We start with an antibody Fv set against a Halobacterial output domain-containing protein. Every structure and outcome described here is predicted by a structural model: plausible, but never checked by experiment.

The target: MDQFCSIPANPEITESLSPIEFDGETDSFQATYDNTRDSTSLAIVSVVATALDRAPRSLTPLQSVIETDALDKLATESATGFGTCDNISFEYEGFTITVTSEDVIEANPIEGA

The starting design: VH: QVQLVQSGAEVKKPGASVKVSCKASGYTFLVHNIHWVRQAPGQGLEWMGYIQLVLPKAEYNQKFKDRVTMTRDTSTSTVYMELSSLRSEDTAVYYCARIDSYFETPSYWGQGTLVTVSS VL: DVVMTQSPLSLPVTLGQPASISCRSSQSLVDDDGDTLLHWFQQRPGQSPRRLIYKVSNRDSGVPDRFSGSGSGTDFTLKISRVEAEDVGVYYCSQSEDYPITFGGGTKVEIK

A model of the two together, with the target as the first chain:
Amino acid sequence: MDQFCSIPANPEITESLSPIEFDGETDSFQATYDNTRDSTSLAIVSVVATALDRAPRSLTPLQSVIETDALDKLATESATGFGTCDNISFEYEGFTITVTSEDVIEANPIEGA
Amino acid sequence: QVQLVQSGAEVKKPGASVKVSCKASGYTFLVHNIHWVRQAPGQGLEWMGYIQLVLPKAEYNQKFKDRVTMTRDTSTSTVYMELSSLRSEDTAVYYCARIDSYFETPSYWGQGTLVTVSS
Amino acid sequence: DVVMTQSPLSLPVTLGQPASISCRSSQSLVDDDGDTLLHWFQQRPGQSPRRLIYKVSNRDSGVPDRFSGSGSGTDFTLKISRVEAEDVGVYYCSQSEDYPITFGGGTKVEIK
Repeated sequence: MDQFCSIPANPEITESLSPIEFDGETDSFQATYDNTRDSTSLAIVSVVATALDRAPRSLTPLQSVIETDALDKLATESATGFGTCDNISFEYEGFTITVTSEDVIEANPIEGA
Repeated sequence: QVQLVQSGAEVKKPGASVKVSCKASGYTFLVHNIHWVRQAPGQGLEWMGYIQLVLPKAEYNQKFKDRVTMTRDTSTSTVYMELSSLRSEDTAVYYCARIDSYFETPSYWGQGTLVTVSS
Repeated sequence: DVVMTQSPLSLPVTLGQPASISCRSSQSLVDDDGDTLLHWFQQRPGQSPRRLIYKVSNRDSGVPDRFSGSGSGTDFTLKISRVEAEDVGVYYCSQSEDYPITFGGGTKVEIK
């Protein structure tokens, strides 16, 4: 059975982040954003903080896991379709984070941890 | 129709362990975390920890010094709290609760499980 | 750990009269988002707790509008504008900004 739950985005961190959806088929959290209005790094932190029901500052700093300036640049290049990666993927706070060229952030729990 | 239904009361001797179950229904089990809060007779509320069900990952109040373990069973929509090396001071009602800080939903609490530790 | 201090510990109130409960935290409860993570719980005699108010002033669904919360930083107040018989119980403030989550010692509201 497909079970969808919607979580309000936190407007204090981001301007464009959609409500965060839970996909019961994949056990993942998903949201969309506008990478011209919000940095990809901040959008990711917002999705993960909401999924864990924690304040963003209580999370591992994203910059300790990935070069956030490089991430933001790659996400912008991916969205424009110019010869870059299709998706950007890395591990953060127990999730595999995927940022797609369609400005979708997915947080999938890591299997077999 | 969100419900959290806990296992029944238990009587234990000092040094034993207890495992309390909390069965969730009426909502998407993995989306919301489950907290455990206890209340000694005539006393206030004490947070023991919570489990982030989607990962899963538990975070514990350090007061319990590795005596507490929280787990979940997705197939039965059930969360467990196990407290080991019981002492008389552990006599309390143990609650499981869905308490969302960033979701705008009401809190939901189990009915409580009395654990009595006596020699 | 963040210490939550409530006063009074016992609050006898005449039916229909207002009640006010104070809660003070040992540190600011404002998170990086500007949210203040102070909450109020009610426990009626013989029952499980329930949350009344989250993030200072937001009533949970089904909570009567005679309950209101206010405050900022470290000082917070729960008010009941007109106490009813069903309001008897113990009220706890709680913070979730800095883990472990901690509760105040409770305020017992009784009808006198």

Numbering is sequential along each chain and follows no antibody scheme. Binder residues carry VH or VL, and all others belong to the target.

How does this design sit? VH T28, VH L30, VH V31, VH V54 and VH L55 cover a largely hydrophobic patch that includes target C5, F22, F29, L52 and F95. Beside it, VH N33 and VH Q52 hydrogen-bond to the backbone of L52, while CDR-H3 lies along D53, R54 and A55. Salt bridges join VH E59 to R54 and VL E97 to R57.

If we make VH L30->K + VH Q52->I + VL E97->L, do we lose affinity? No, we are predicted to gain it. VH L30 lay against F22 and D27, and the lysine now forms a salt bridge with D27. VH I52 gives up the glutamine's hydrogen bond but stays against target L52, while VL L97 trades a salt bridge for simple contact with R57. The pose shifts, bringing VH V54 onto F22 and VH L55 onto P109. The new charge pair and the hydrophobic match plausibly help, though we cannot divide the credit. All three mutations carry forward.

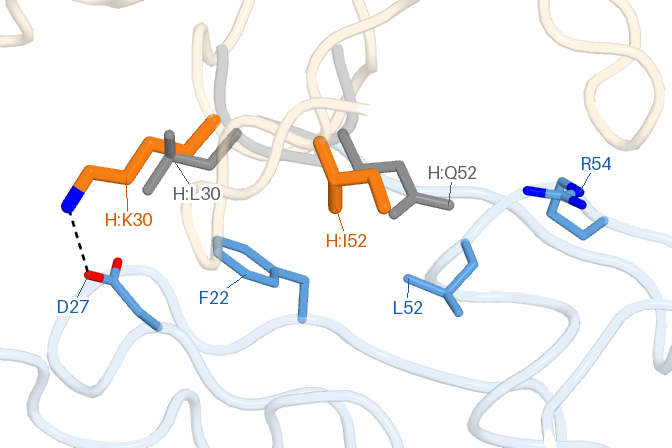
VH L30->K + VH Q52->I near target F22, D27, L52 and R54, with old side chains gray, new ones orange and target residues blue. These views use one predicted model apiece and draw its polar contacts as dashes; the text goes by what most predictions agree on, which may be fewer bonds.

If the binder carried VL D32->Y, would its binding get stronger? No, predicted binding stays about the same. Aspartate and tyrosine both rest against R57 from this CDR-L1 position, and neighbouring VL D31 gains a hydrogen bond to that arginine's backbone. The position seems tolerant of quite different chemistry, and we keep the aspartate.

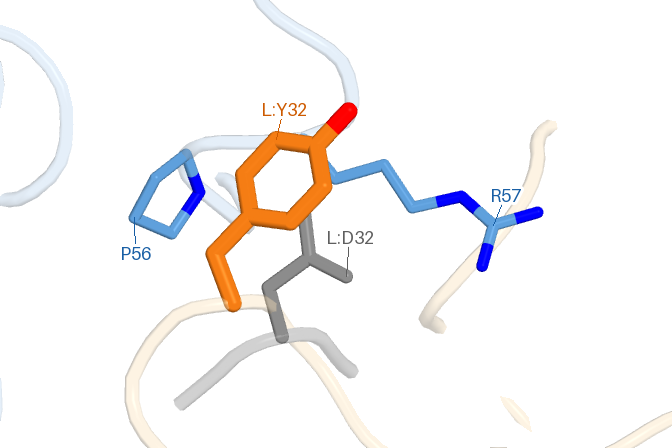
VL D32->Y beside target P56 and R57.

Frankly, is VH N33->D + VH F103->V bad news for binding? Yes, predicted binding suffers badly. In the best design so far, VH N33 hydrogen-bonds to the backbone of L52, and VH F103 touches F4 and S6. The variant cannot be placed reliably, so we have no new contacts to read. Aspartate lacks the amide's hydrogen-bond donor and would bring negative charge near D53, a possible cause, although the valine may contribute.

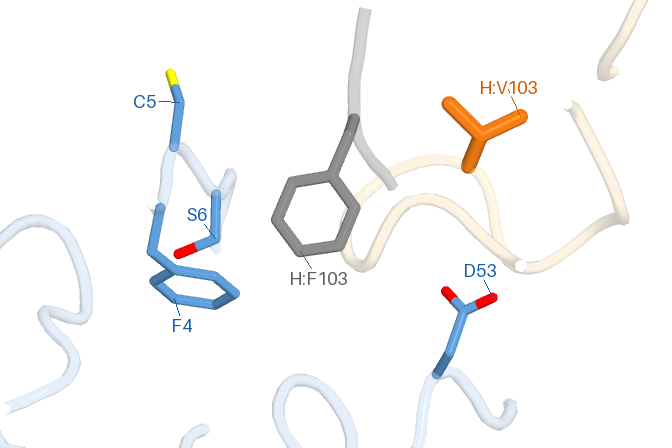
VH F103->V, laid onto the earlier design's pose, with target F4, C5, S6 and D53.

Rank VL D32->Y + VL L97->K against the best design so far: which binds more strongly? Neither; they look equivalent in the model. The tyrosine again lies against R57, but VL K97 puts a positive charge near that arginine, where leucine simply touched it. VH V54 loses contact with F22, VH L55 with P109 and VL Y99 with R54. These changes look unfavorable and do not explain the tie. Neither mutation is kept.

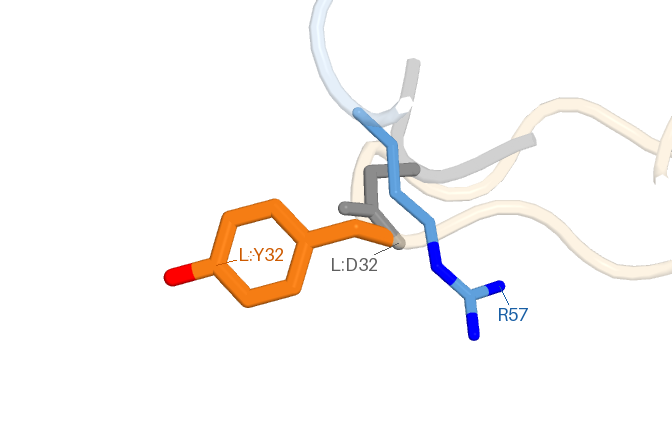
VL D32->Y next to target R57.

Can you say whether, after VH D100->K, the binder attaches better than before? No, it is expected to attach about as before. This CDR-H3 aspartate sits close to the like-charged D53, and lysine replaces that repulsion with a direct contact. However, VH Y102 loses its backbone hydrogen bond and packing with D53, and VH L55 leaves P109. Gains and losses may cancel, and the aspartate stays.

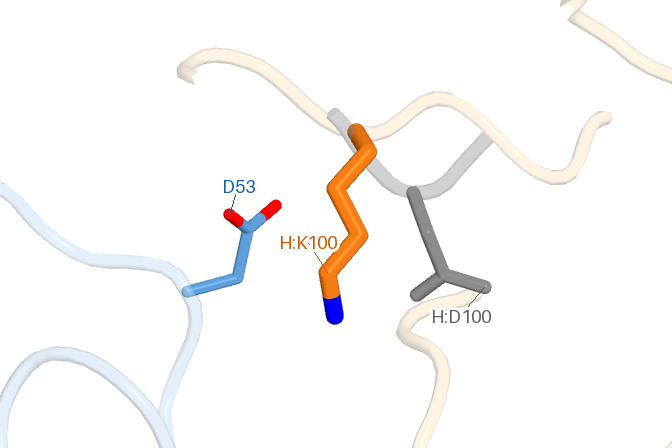
VH D100->K beside target D53.

If we make VH H32->K, do we lose affinity? No, computed affinity rises, and we adopt the mutation. The CDR-H1 histidine had no lasting contact, and the lysine only grazes D53. But the pose shifts: VH N33 now lies against D53 and hydrogen-bonds to it through both side chain and backbone, while VH Y102 lets go of D53 and VH L55 of P109. Perhaps the positive charge helps CDR-H1 settle around the target's aspartate.

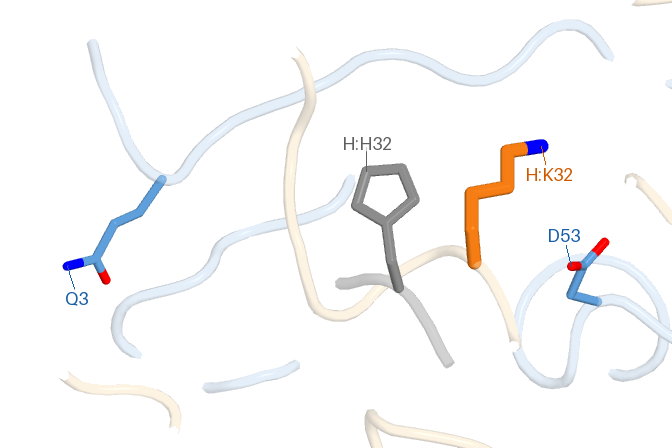
VH H32->K with target Q3 and D53.

If the binder carried VH N33->L + VL D33->G, would its binding get stronger? No, it is predicted to weaken sharply, and no dependable pose emerges. Leucine is close to asparagine in size, but its side chain cannot hydrogen-bond to the backbone of L52 and D53. Glycine, meanwhile, removes the VL side chain that touched R57. The lost hydrogen bonds seem the likelier cause, though the pair does not isolate them.

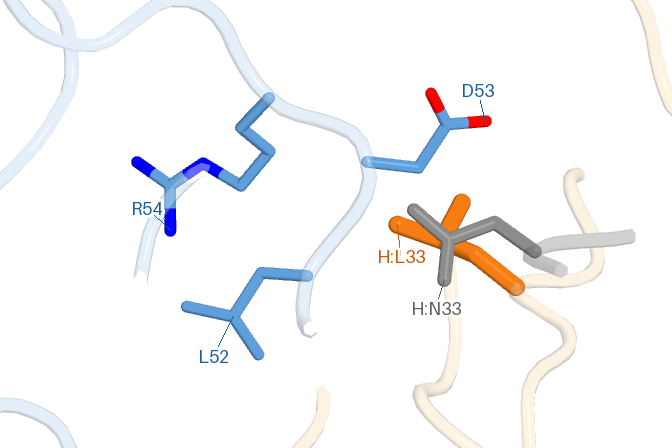
VH N33->L beside target L52, D53 and R54.

Honestly, is VH N33->Q + VH D100->S bad news for binding? Yes, modelled binding drops a long way. Serine removes the acid near D53, and glutamine preserves the amide that VH N33 offers to L52 and D53, yet the model finds no convincing placement. One reading is that glutamine's extra carbon pushes the amide out of register, since hydrogen bonds need geometry as well as chemistry. We cannot clear the serine, however.

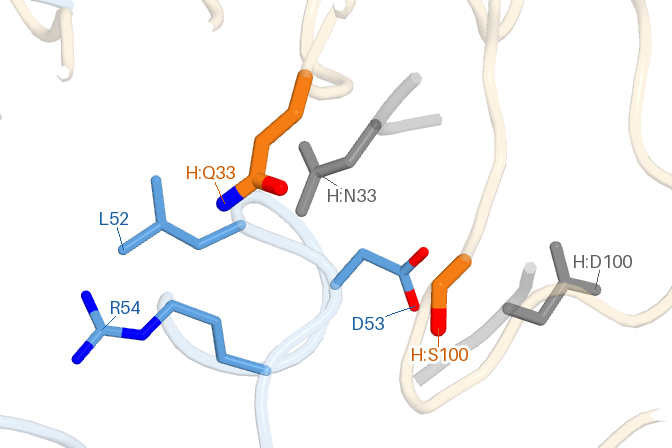
VH N33->Q + VH D100->S with target L52, D53 and R54.

Set VH T28->I + VH N33->R against the best design so far: which binds more strongly? The best design so far does, by a wide predicted margin. VH T28 touched C5 and F22, and VH N33 held L52 and D53; their replacements' contacts are unknown because the pose is uncertain. Arginine might seem a natural partner for D53, but it is probably too long for the asparagine's place. Isoleucine may add its own cost.

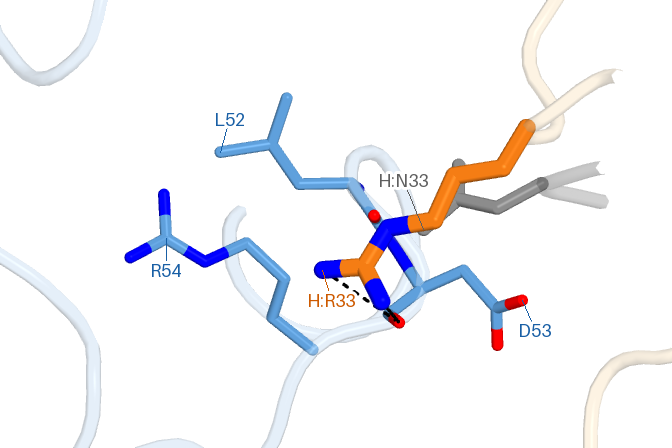
VH N33->R near target L52, D53 and R54.

Would you say that after VH I52->R the binder attaches better than before? No, it is predicted to attach far less well, with no trustworthy pose. This CDR-H2 isoleucine rests on target L52. Both glutamine and isoleucine have been accommodated here, so the likely trouble is arginine's length and charge, facing a leucine with the positive R54 nearby.

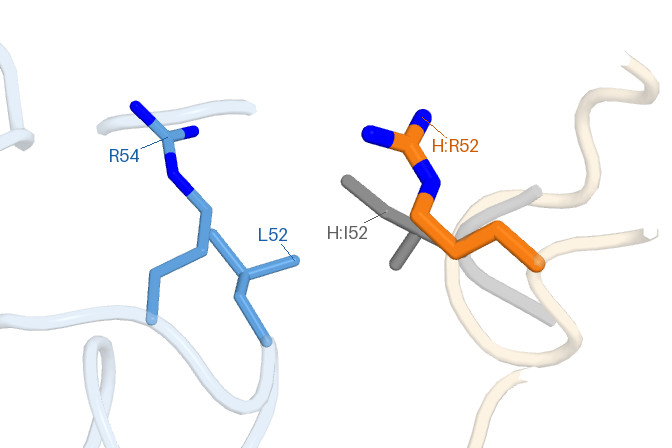
VH I52->R beside target L52 and R54.

If we make VH T28->L, do we lose affinity? Yes, predicted affinity falls. Leucine keeps the threonine's contacts with C5 and F22 and even reaches Q3, but farther along CDR-H1, VH N33 no longer presses against D53. The larger side chain may nudge the loop away from a more valuable contact. We keep threonine.

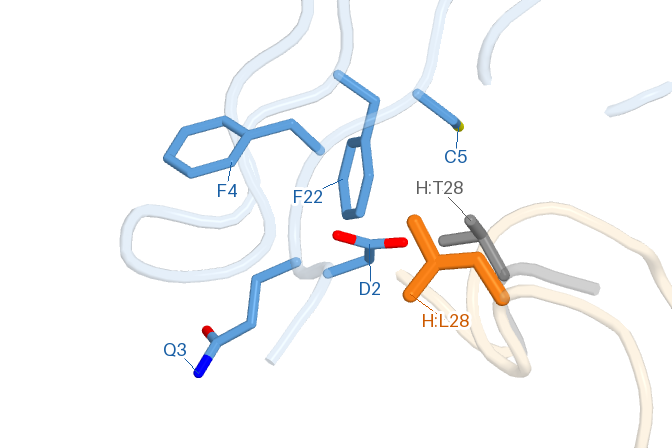
VH T28->L among target D2, Q3, F4, C5 and F22.

If the binder carried VH I99->S + VH S101->N, would its binding get stronger? No, computed binding is about the same. VH I99 only brushed D53, and its serine replacement hydrogen-bonds to it. In exchange, VH N101 loses the backbone hydrogen bond to D53 and the contacts with D53 and R54, while VH D100 no longer sits near D53. CDR-H3 appears to swap one hold for another, and neither mutation is kept.

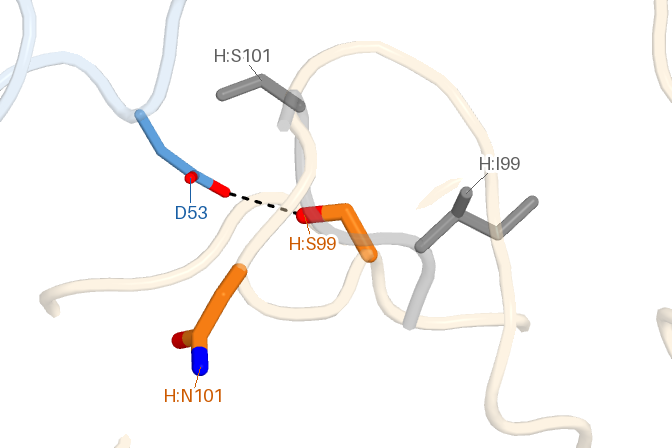
VH I99->S + VH S101->N around target D53, with the old binder laid onto the new pose.

Plainly put, is VH F103->L bad news for binding? No, good news: predicted binding rises, and the leucine carries forward. In the current pose, neither side chain holds a steady contact with the target. The gains appear elsewhere, as VH V54 meets D27 and VL D31 forms a salt bridge with R57. A smaller residue may let the loops seat differently, but the contacts do not show how.

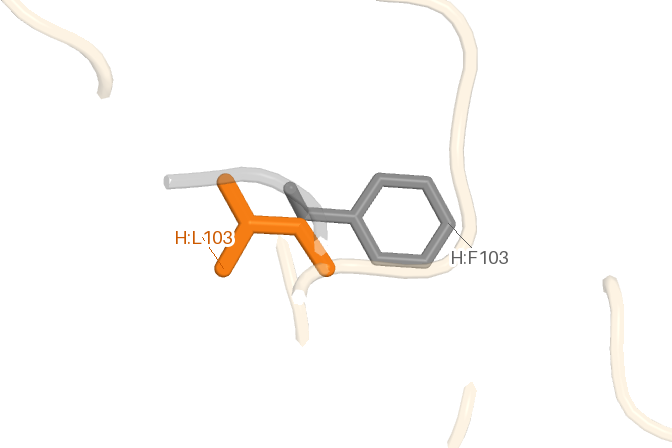
VH F103->L, with no target residue close enough to draw.

Rank VH N33->S + VH Y102->P + VL V56->A against the best design so far: which binds more strongly? The best design so far is predicted to be stronger. VH S33 keeps the hydrogen bond from its own backbone to D53, but loses those the asparagine side chain made to the target backbone. VH Y102 barely reached N10 and the proline makes no steady contact, nor does either residue at VL 56. A like-charge approach between VL D35 and E12 also disappears. The missing amide is the natural suspect, though it is not tested alone.

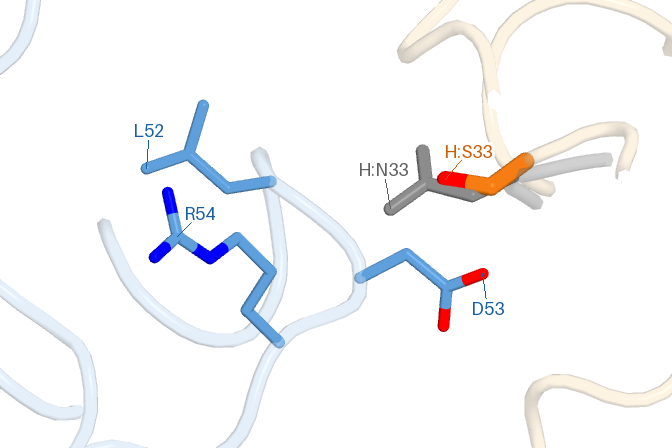
VH N33->S with target L52, D53 and R54.

Can you tell whether, after VH V54->I + VH Y102->P, the binder attaches better than before? Yes, in the model it does, and both mutations stay. VH I54 retains the valine's contacts with F22, D27 and F29 and extends to F95 and P109, suggesting that its extra carbon fills the hydrophobic patch more fully. Where tyrosine only skimmed N10, proline now nestles against D53, R54 and A55. Either mutation, or both, could supply the gain.

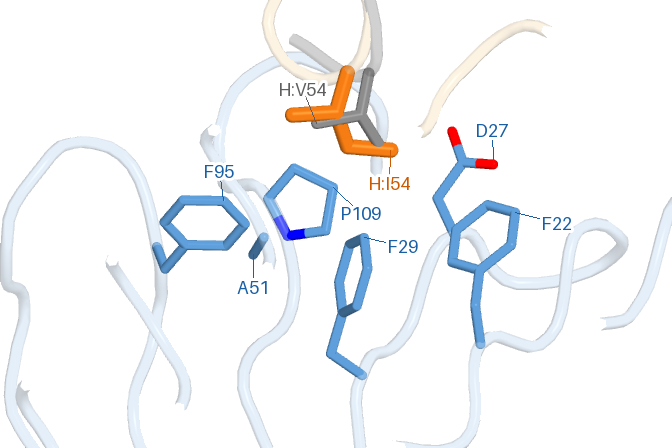
VH V54->I among target F22, D27, F29, A51, F95 and P109.

If we make VH I99->K, do we lose affinity? Yes, it is expected to fall. The isoleucine has no steady target contact at this point, and lysine scarcely reaches D53. VL L97 gains a backbone hydrogen bond to R57, but VH S101 loses its hydrogen bond to D53, VH P102 leaves A55 and VH K30 leaves F22. The long, charged side chain may disturb a region where D53 already has partners.

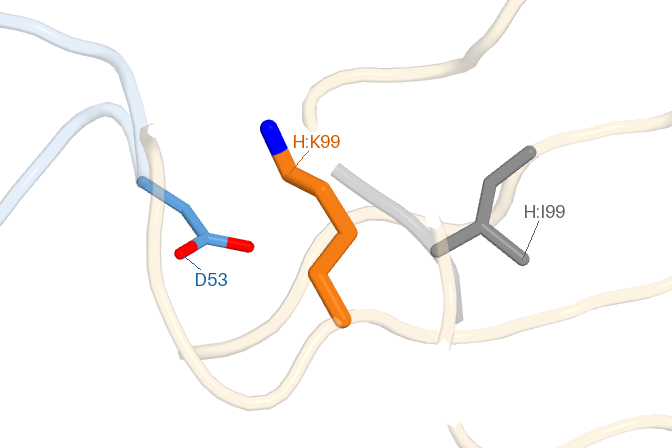
VH I99->K near target D53.

If the binder carried VH P102->Y + VH P106->F, would its binding get stronger? No, predicted binding stays about level. The restored tyrosine exchanges proline's contacts with D53, R54 and A55 for hydrogen bonds to the backbone of P8, A9 and N10. Neither residue at VH 106 engages the target. R57 gains a salt bridge with VH E104 and a backbone hydrogen bond from VL S96 but loses its packing with VL D31, and VL D33 nears the like-charged E12. It looks like an even trade, and we keep both prolines.

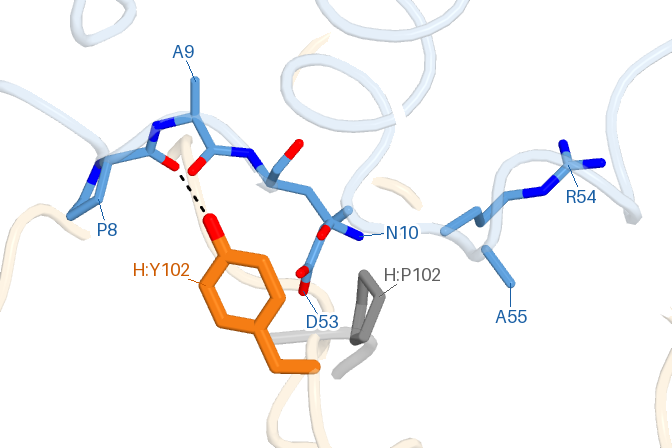
VH P102->Y with target P8, A9, N10, D53, R54 and A55.

The best design overall therefore carries VH L30->K + VH H32->K + VH Q52->I + VH V54->I + VH Y102->P + VH F103->L + VL E97->L. It is predicted to bind far better than the starting design, with a confidently modelled interface.

Its sequence: VH: QVQLVQSGAEVKKPGASVKVSCKASGYTFKVKNIHWVRQAPGQGLEWMGYIILILPKAEYNQKFKDRVTMTRDTSTSTVYMELSSLRSEDTAVYYCARIDSPLETPSYWGQGTLVTVSS VL: DVVMTQSPLSLPVTLGQPASISCRSSQSLVDDDGDTLLHWFQQRPGQSPRRLIYKVSNRDSGVPDRFSGSGSGTDFTLKISRVEAEDVGVYYCSQSLDYPITFGGGTKVEIK

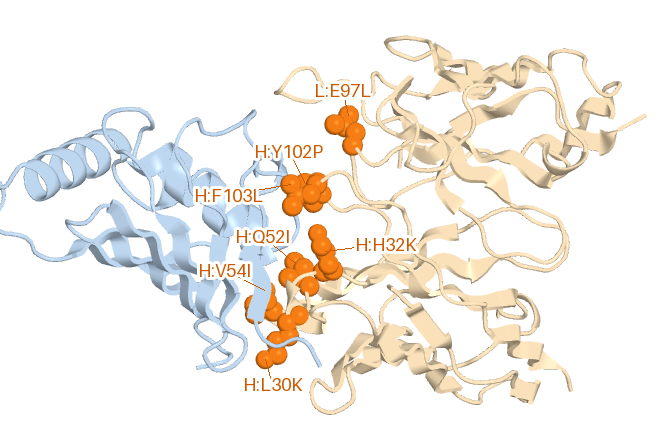
The whole final complex, with the target pale blue, the binder pale orange and side chains that differ from the start as orange spheres.

So what does this target want from a binder? The predictions favor aliphatic side chains over its hydrophobic patch: VH V31 on C5, I7, F22 and F29, VH I54 among F22, F29, F95 and P109, and VH I52 and VH L55 on L52. They favor lysines where these can pair with target acids, VH K30 with D27 and VH K32 with D53, and an acid, VL D31, facing R57. Most consistently, they favor asparagine at VH 33, hydrogen-bonded to the backbone of L52 and D53. Every variant replacing it fares worse, although each also carries other mutations.

Around that core, the predictions prefer a small threonine to leucine at VH 28, and leucine to phenylalanine at VH 103. VH S101 and VH P102 add contacts around D53, though alternatives there can do about as well. What the predictions discourage is arginine at VH 52, lysine at VH 99, and giving up the short, neutral amide at VH 33.